# Fitting a nanobody to the strand face of an immunity protein

A loop phenylalanine stands beside a set of strands lined with aliphatic and charged side chains. This is the site on the target, an immunity protein 63 domain-containing protein from Streptomycetaceae. All structures and binding outcomes here are computed rather than measured.

Target sequence: MALEVSPELREILREPFGGGEGNPGFSFREIEFIIADRKLLLVGVAKISYQGSDETWRIPLSFEEEDYRAALASSPRPALEWFAMVVRENVIEWWHTRRLEPNMPFPARRLA

Starting nanobody (VHH): EVQLVESGGGLVQAGGSLRLSCVASGITDGLNYAAWYRQPPGNERDWVATILGDKLLYADSVKGRFTVSRDNAKNTLYLQMNSLEPEDTATYYCWDMNDVIWGQGTLVTVSS

In silico complex, binder last:
């Protein structure tokens, strides 16, 4: 059976996030999801704005079924919002460390 | 700049086979992280198969019939499609995850 990510999740994730003291602003320009082998691969293209400079990065994240179940088409809005928060926290954490995080299947790549 | 060109599509009878090619120019790492998608007429784009380094992933609808592979010397991603069914009719797109680039697609039509 093919599982589908909720279309509403894409809308939630496109909302800008970050931007507090010491953090850049983030916004996803593109987001692609692949569910296979009991994992969700998220490939996001994020614009990162910090101190007057903009960068664009492709950021891959992988989630196990116990986490991505909240992102499925049948999930209620609060579950989708929880999953979006998890995605955002992973992106922010990556930005601060700039290294391969445990849930990144391959490194982030600067596009611009 | 990175550019992807798909080829190998055409009209084929049910039960037949086709091999699609996706040739990349301008990428530095080859197609180590890449996917095939398809868009049936009048429908949304569907994921078909993915290469993630040495790992190969397939949508349930194509497992056992389709094989993804690559030839790094030629910067080419392949999709071998066997036992084709009318439901496989679609425009097939190559997607490079490194630079988040899509090809322009190649049409596959499977007749009854």
């Amino acid at each position: 059976m093919a599982l589908e990510v909720s279309p509403e999740l894409r809308e939630i994730l496109r909302e800008p996030f970050g931007g507090g003291e010491g953090n850049p602003g983030f916004s996803f320009r593109e987001i692609e999801f692949i569910i296979a082998d009991r994992k969700l691969l998220l490939v996001g293209v994020a614009k990162i704005s910090y101190q007057g400079s903009d960068e664009t990065w492709r950021i891959p994240l992988s989630f196990e079924e116990e986490d991505y179940r909240a992102a499925l088409a049948s999930s209620p809005r609060p579950a989708l919002e929880w999953f979006a928060m998890v995605v955002r926290e992973n992106v922010i954490e990556w930005w601060h460390t700039r290294r391969l995080e445990p849930n990144m299947p391959f490194p982030a790549r600067r596009l611009a | 700049e990175v550019q992807l060109v798909e080829s190998g599509g055409g009209l084929v009878q049910a039960g037949g086979s086709l091999r699609l090619s996706c040739v990349a120019s301008g990428i530095t790492d080859g197609l180590n992280y890449a996917a095939w998608y398809r868009q049936p007429p009048g429908n949304e784009r569907d994921w078909v198969a993915t290469i993630l380094g040495d790992k190969l992933l397939y949508a349930d609808s194509v497992k056992g019939r389709f094989t993804v592979s690559r030839d790094n010397a030629k910067n080419t991603l392949y999709l071998q499609m066997n036992s084709l069914e009318p439901e496989d009719t679609a425009t097939y797109y190559c997607w490079d995850m490194n630079d988040v680039i899509w090809g322009q697609g190649t049409l596959v039509t499977v007749s009854s």

Numbering runs sequentially along each chain, not by an antibody scheme. The nanobody's CDR3 lies across target Val43, Val45 and Arg58, while its framework meets target Glu32 and Ile34. Each mutant is built on the baseline, the best design so far, and compared with it.

## The phenylalanine loop and the valine patch

Y33I is predicted to be strongly unfavorable for binding. Binder Tyr33 in CDR1 rests against target Phe106, whereas the mutant has no reliable docked position. Isoleucine may lack the reach and flat face needed to meet that ring.

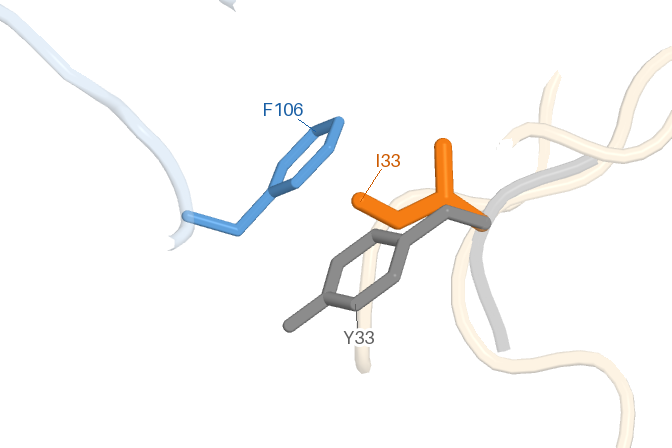
Y33I overlaid on the earlier pose near target Phe106, with the old side chain gray, the new one orange and the target blue. Only one of the repeated predictions is pictured each time, with dashes for its possible hydrogen bonds; some don't hold up in repeat predictions, and the text doesn't count them.

After V100Y, the binder is predicted to hold the target more tightly than the baseline does. The CDR3 valine touches target Val45 and Arg58; tyrosine keeps both and adds Glu30, Glu32 and Val43. A broad ring with a polar tip likely suits this mix of greasy and charged neighbors. Binder Tyr37 also gains a hydrogen bond to the target's Phe33 backbone, and binder Thr50 meets target Ile34. V100Y is carried forward.

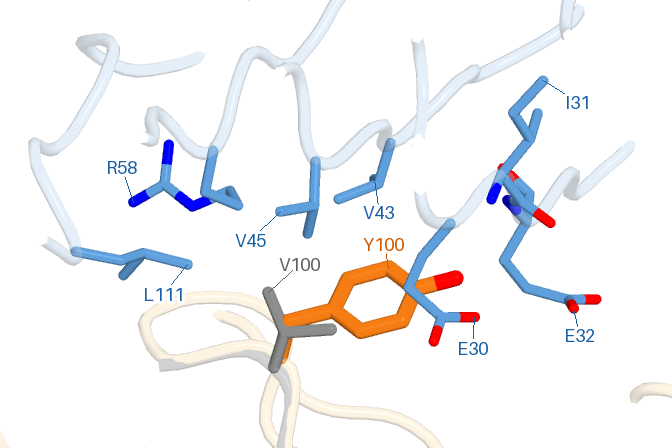
V100Y among target Glu30, Glu32, Val43, Val45 and Arg58.

The modelled interface after Y100I is plausibly much less stable. Tyrosine spans the target's valines and glutamates, but with isoleucine no convincing complex forms, suggesting that hydrophobicity alone is insufficient here.

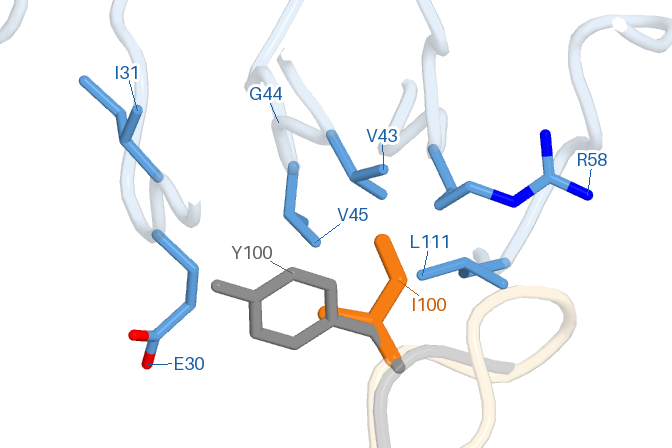
Y100I overlaid on the earlier pose near target Val43, Val45 and Arg58.

Y33E/Y100R is a large predicted loss for binding. Charges replace the rings facing target Phe106 and the valine patch, and the binder's placement becomes uncertain. Glutamate is a poor partner for phenylalanine, and arginine might repel target Arg58, but their effects cannot be separated.

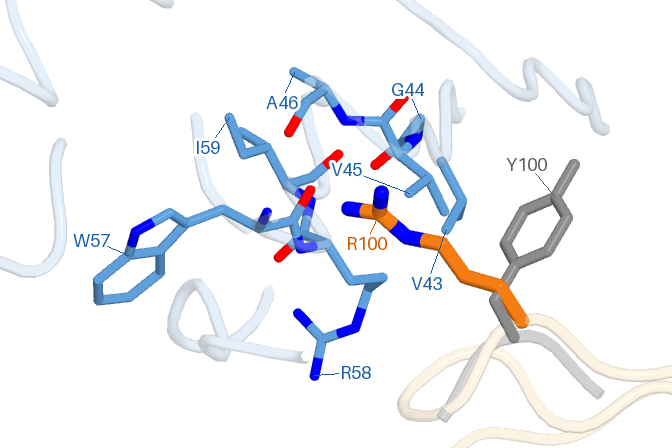
Y100R overlaid on the earlier pose near target Val43, Val45 and Arg58.

L31F/L57S/Y100V is computed to be highly unfavorable. Binder Leu31 in CDR1 has no persistent target contact, while Leu57 in CDR2 touches target Ala36 and Asp37. The mutant has no dependable pose. Undoing the helpful Tyr100 is an obvious suspect, though either companion could contribute.

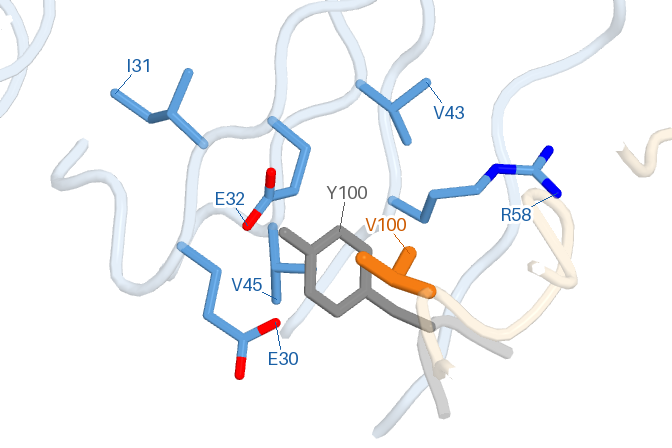
Y100V beside target Glu30, Glu32, Val43 and Val45.

## The hydrophobic center around target Ile34 and Leu41

After M97Y, the binder is expected to hold on far more loosely. Met97 in CDR3 nestles against target Leu41 and Phe106, and its backbone hydrogen-bonds to target Arg58. Tyrosine leaves the docking unresolved, perhaps because a rigid ring fits poorly where a flexible chain lies.

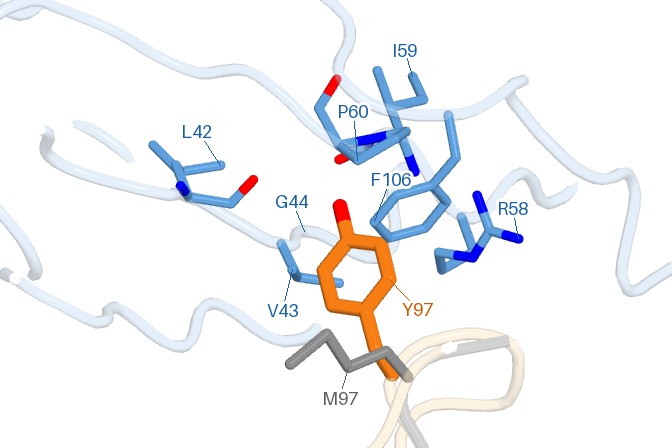
M97Y overlaid on the earlier pose near target Val43, Arg58 and Phe106.

With A35I, the predicted interface is plausibly far less stable. Binder Ala35, at the end of CDR1, makes no lasting contact, and isoleucine reaches target Ile34. Binder Leu52 and Trp95 gain packing too. However, framework Tyr37 loses its packing and hydrogen bond with target Glu32, along with its bond to the target's Phe33 backbone. The added bulk seems to cost more in polar contacts than it earns in packing.

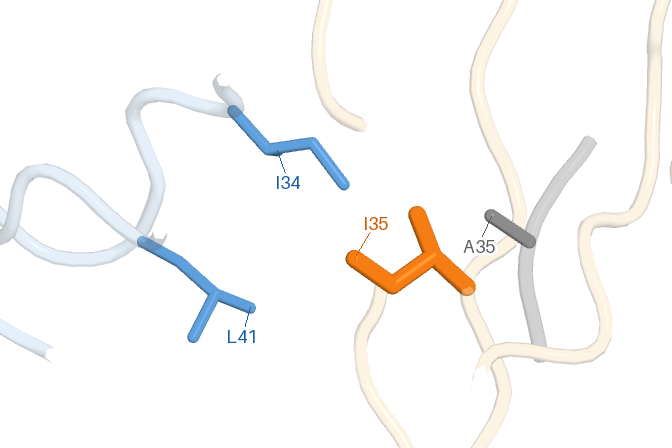
A35I beside target Ile34 and Leu41.

T50I/M97I is a predicted gain for binding. In CDR2, Ile50 keeps threonine's contact with target Ile34 and offers it a fully nonpolar partner. Binder Ile97 trades target Leu41 for Val43 while retaining Phe106 and the backbone bond to Arg58. Framework Trp47 gains a hydrogen bond to the target's Ile35 backbone as binder Tyr37 loses its bond to target Phe33. Both changes enter the baseline, with neither credited alone.

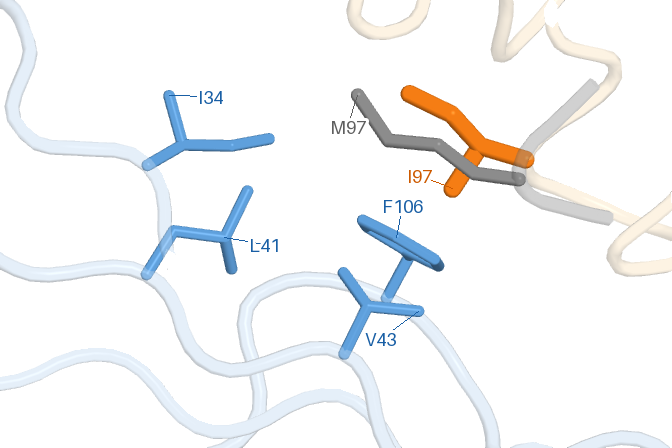
M97I among target Ile34, Leu41, Val43 and Phe106.

I50T/Y100V is predicted to be very unfavorable. These reversions put a hydroxyl back beside target Ile34 and take the ring off the valine patch, and no clear binding mode remains. The mutant is simply the starting design plus M97I, so Ile97 appears unable to sustain the gains by itself.

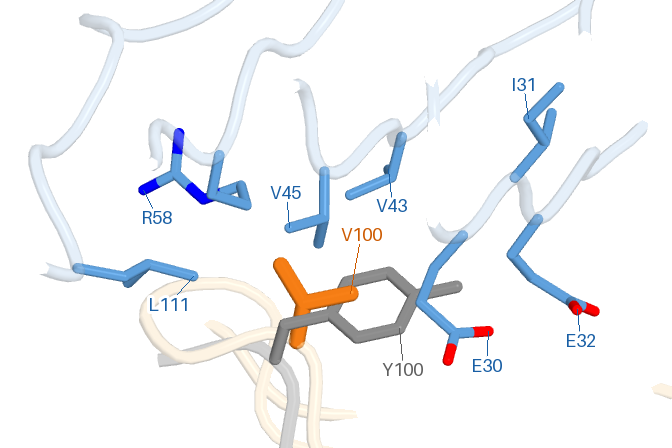
Y100V overlaid on the earlier pose near target Glu32, Val43 and Val45.

## The target's arginines and the Asp37 loop

After I97S/N98R, the modelled grip is much looser than the baseline's. Binder Ile97 contacts target Val43 and Phe106, while its neighbor Asn98 hydrogen-bonds to target Arg58 and leans on Arg109. The mutant cannot be placed reliably. Serine probably gives up nonpolar packing, and arginine brings a positive charge toward two others.

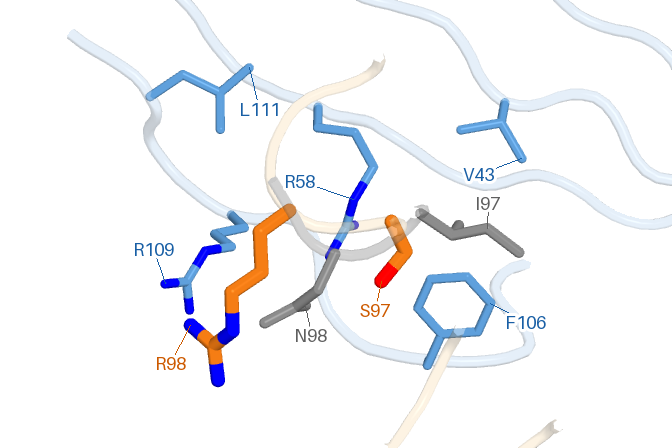
I97S/N98R overlaid on the earlier pose near target Val43, Arg58, Phe106 and Arg109.

The computed interface after D29E/I97M is plausibly as stable as before. In CDR1, Glu29 preserves aspartate's salt bridge to target Arg109, so either acid seems to serve. Binder Met97 keeps target Phe106 and the Arg58 backbone bond but lacks isoleucine's contact with Val43. Neither change is kept.

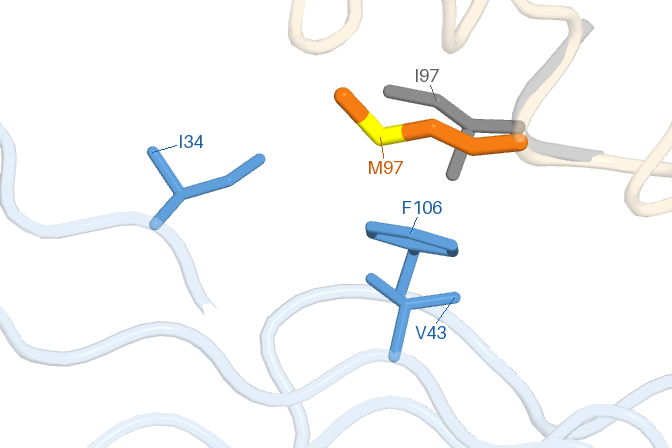
I97M beside target Ile34, Val43 and Phe106.

K55E/L57S/I97M is a gain for predicted binding. In CDR2, Lys55 gives up a salt bridge to target Asp37, and Glu55 finds no steady partner. Binder Ser57, however, replaces leucine's packing against that aspartate with a hydrogen bond, while Met97 touches target Leu41 instead of Val43. A hydroxyl may suit the acidic loop better than leucine does, although this mutant does not isolate that effect. All three changes join the baseline.

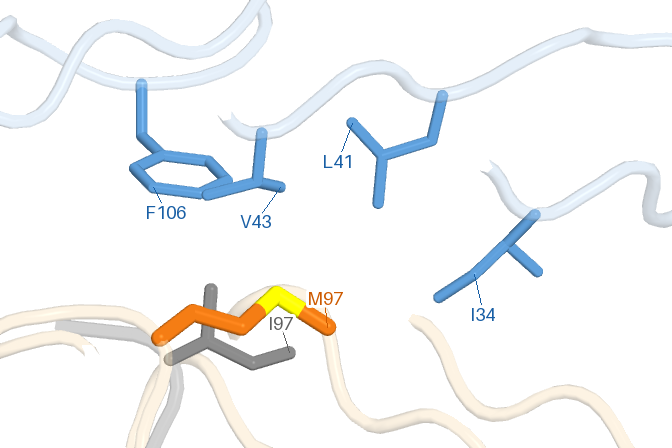
I97M among target Ile34, Leu41, Val43 and Phe106.

## The CDR contacts from target Phe106 to Arg109

Y33W/M97Y is predicted to be unfavorable. Both new rings still touch target Phe106; Trp33 adds target Lys39, Leu41, Ser62 and Pro105, and Tyr97 adds target Ile34. But the binder shifts, losing position 97's backbone bond to target Arg58, Asp29's salt bridge to target Arg109 and Tyr37's hold on target Glu32. Wider packing apparently fails to repay those losses.

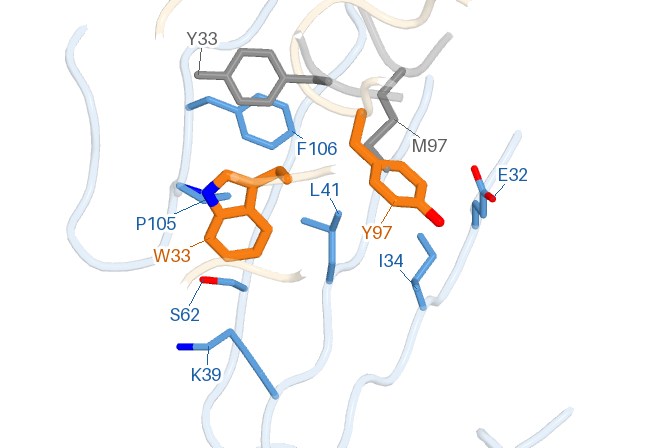
Y33W/M97Y among target Ile34, Lys39, Leu41, Pro105 and Phe106.

After I50A/L52G/D99S, the binder is expected to hold the target far more loosely. In the baseline, Ile50 covers target Ile34, Leu52 spans target Leu41 and Phe106, and Asp99 pairs with target Arg109. The mutant yields no trustworthy pose, possibly because it strips CDR2 packing and a CDR3 salt bridge together.

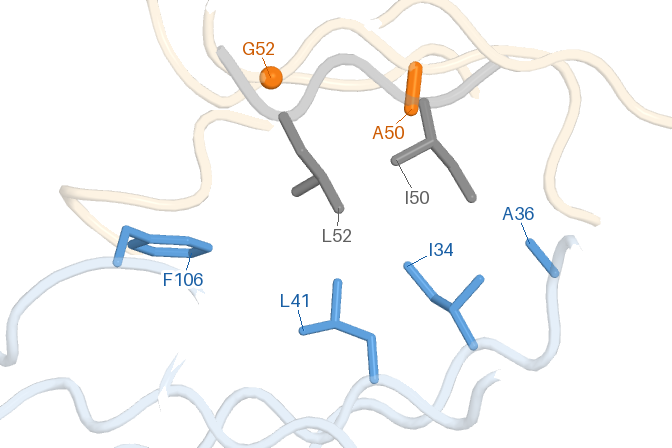
I50A/L52G overlaid on the earlier pose near target Ile34, Leu41 and Phe106.

Y33F/I50V/Y100V leaves a modelled interface that is plausibly much less stable. Binder Phe33 still meets target Phe106, and Val50 still meets target Ile34. Val100 touches target Val45 and Arg58 but misses Glu30, Glu32 and Val43. That smaller footprint is the clearest difference, though the other two changes may also cost something.

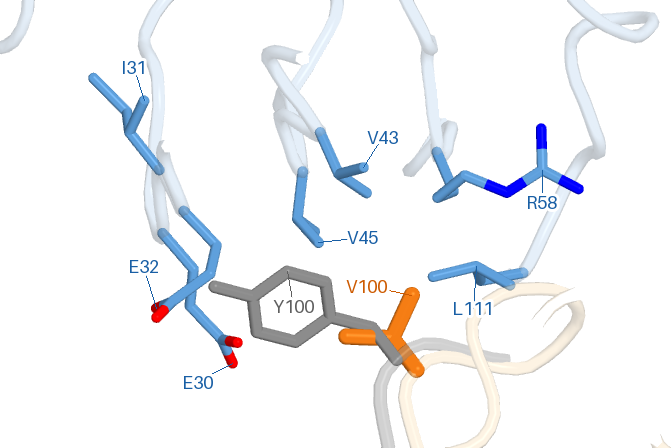
Y100V among target Glu30, Glu32, Val43, Val45 and Arg58.

L52S/D99K/Y100L is a large computed loss for binding. Serine replaces the leucine against target Leu41 and Phe106, lysine reverses the charge facing target Arg109, and leucine replaces the ring over the valine patch. Any of these could explain why the binder finds no settled position.

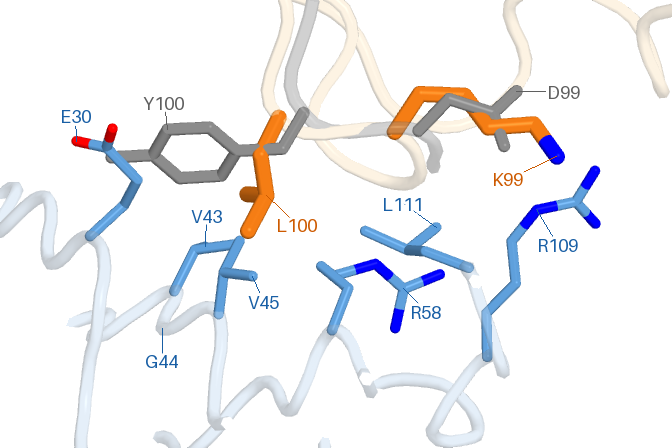
D99K/Y100L overlaid on the earlier pose near target Val43, Val45, Arg58 and Arg109.

Y33D/S57G is predicted to be strongly unfavorable. Aspartate replaces the ring against target Phe106, and glycine removes the hydroxyl bonded to target Asp37. No credible complex emerges, consistent with the other mutants lacking an aromatic residue at binder position 33, although glycine may share the blame.

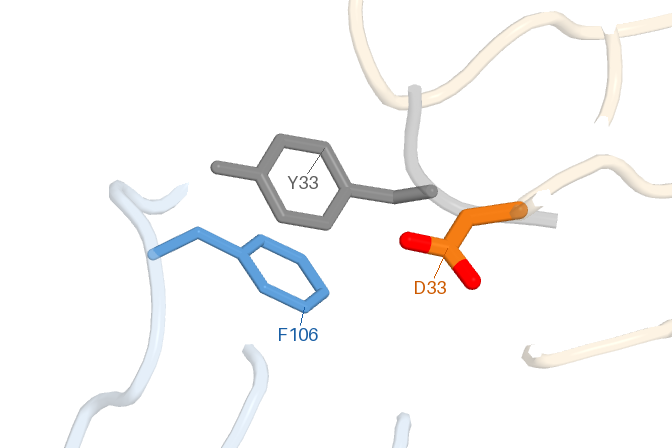
Y33D beside target Phe106.

After N98F, the predicted hold is looser than the baseline's. Binder Phe98 keeps the backbone bond to target Arg58 and lies against Arg109, but loses asparagine's side-chain bond to the former and backbone bond to the latter. Binder Asp29 also loses its salt bridge, and Tyr100 its contact with target Glu32. A small polar residue seems better suited between these arginines.

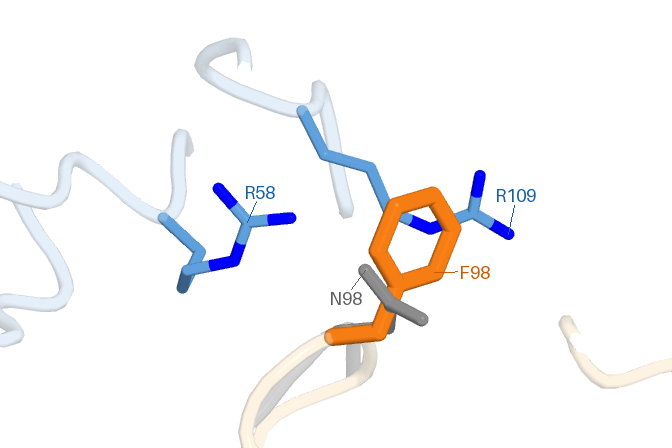
N98F beside target Arg58 and Arg109.

## The whole interface

The best design carries T50I/K55E/L57S/V100Y, with methionine restored at position 97. It is predicted to bind far better than the starting nanobody, and its interface is modelled with confidence.

Final sequence: EVQLVESGGGLVQAGGSLRLSCVASGITDGLNYAAWYRQPPGNERDWVAIILGDELSYADSVKGRFTVSRDNAKNTLYLQMNSLEPEDTATYYCWDMNDYIWGQGTLVTVSS

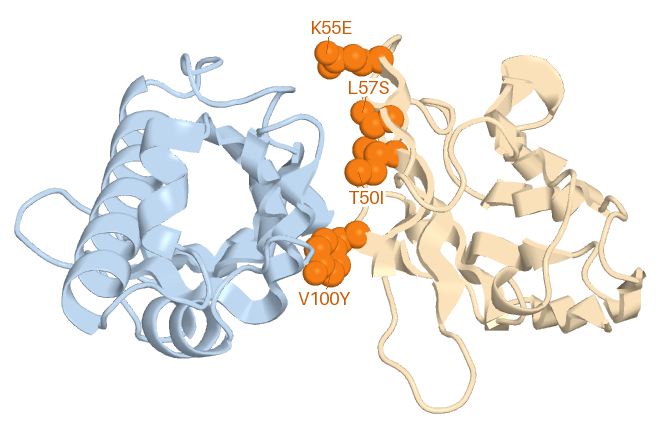
The final complex, with the target pale blue, the binder pale orange and side chains that differ from the start as orange spheres.

The predictions favor tyrosine at binder position 100, covering target Val43 and Val45 and reaching Glu30 and Glu32. This is the only gain traced to a single change. They also favor tyrosine at position 33 against target Phe106, and medium-sized nonpolar side chains over the center: Ile50, Leu52, and methionine or isoleucine at 97. Binder Trp47 and Trp95 add packing, though neither is varied.

Around that center, the favored design pairs binder Tyr37 with target Glu32, Ser57 with target Asp37, Asn98 with target Arg58, and acids at 29 and 99 with target Arg109. Several of these preferences rest on combined changes or on contacts alone.

The predictions argue against replacing the rings at binder positions 33 and 100 with aliphatic or charged residues, adding bulk at 35, or putting aromatic rings at 97 or 98. Extra packing appears to be a poor trade on this target when it displaces the polar contacts to its Glu32, Arg58 and Arg109.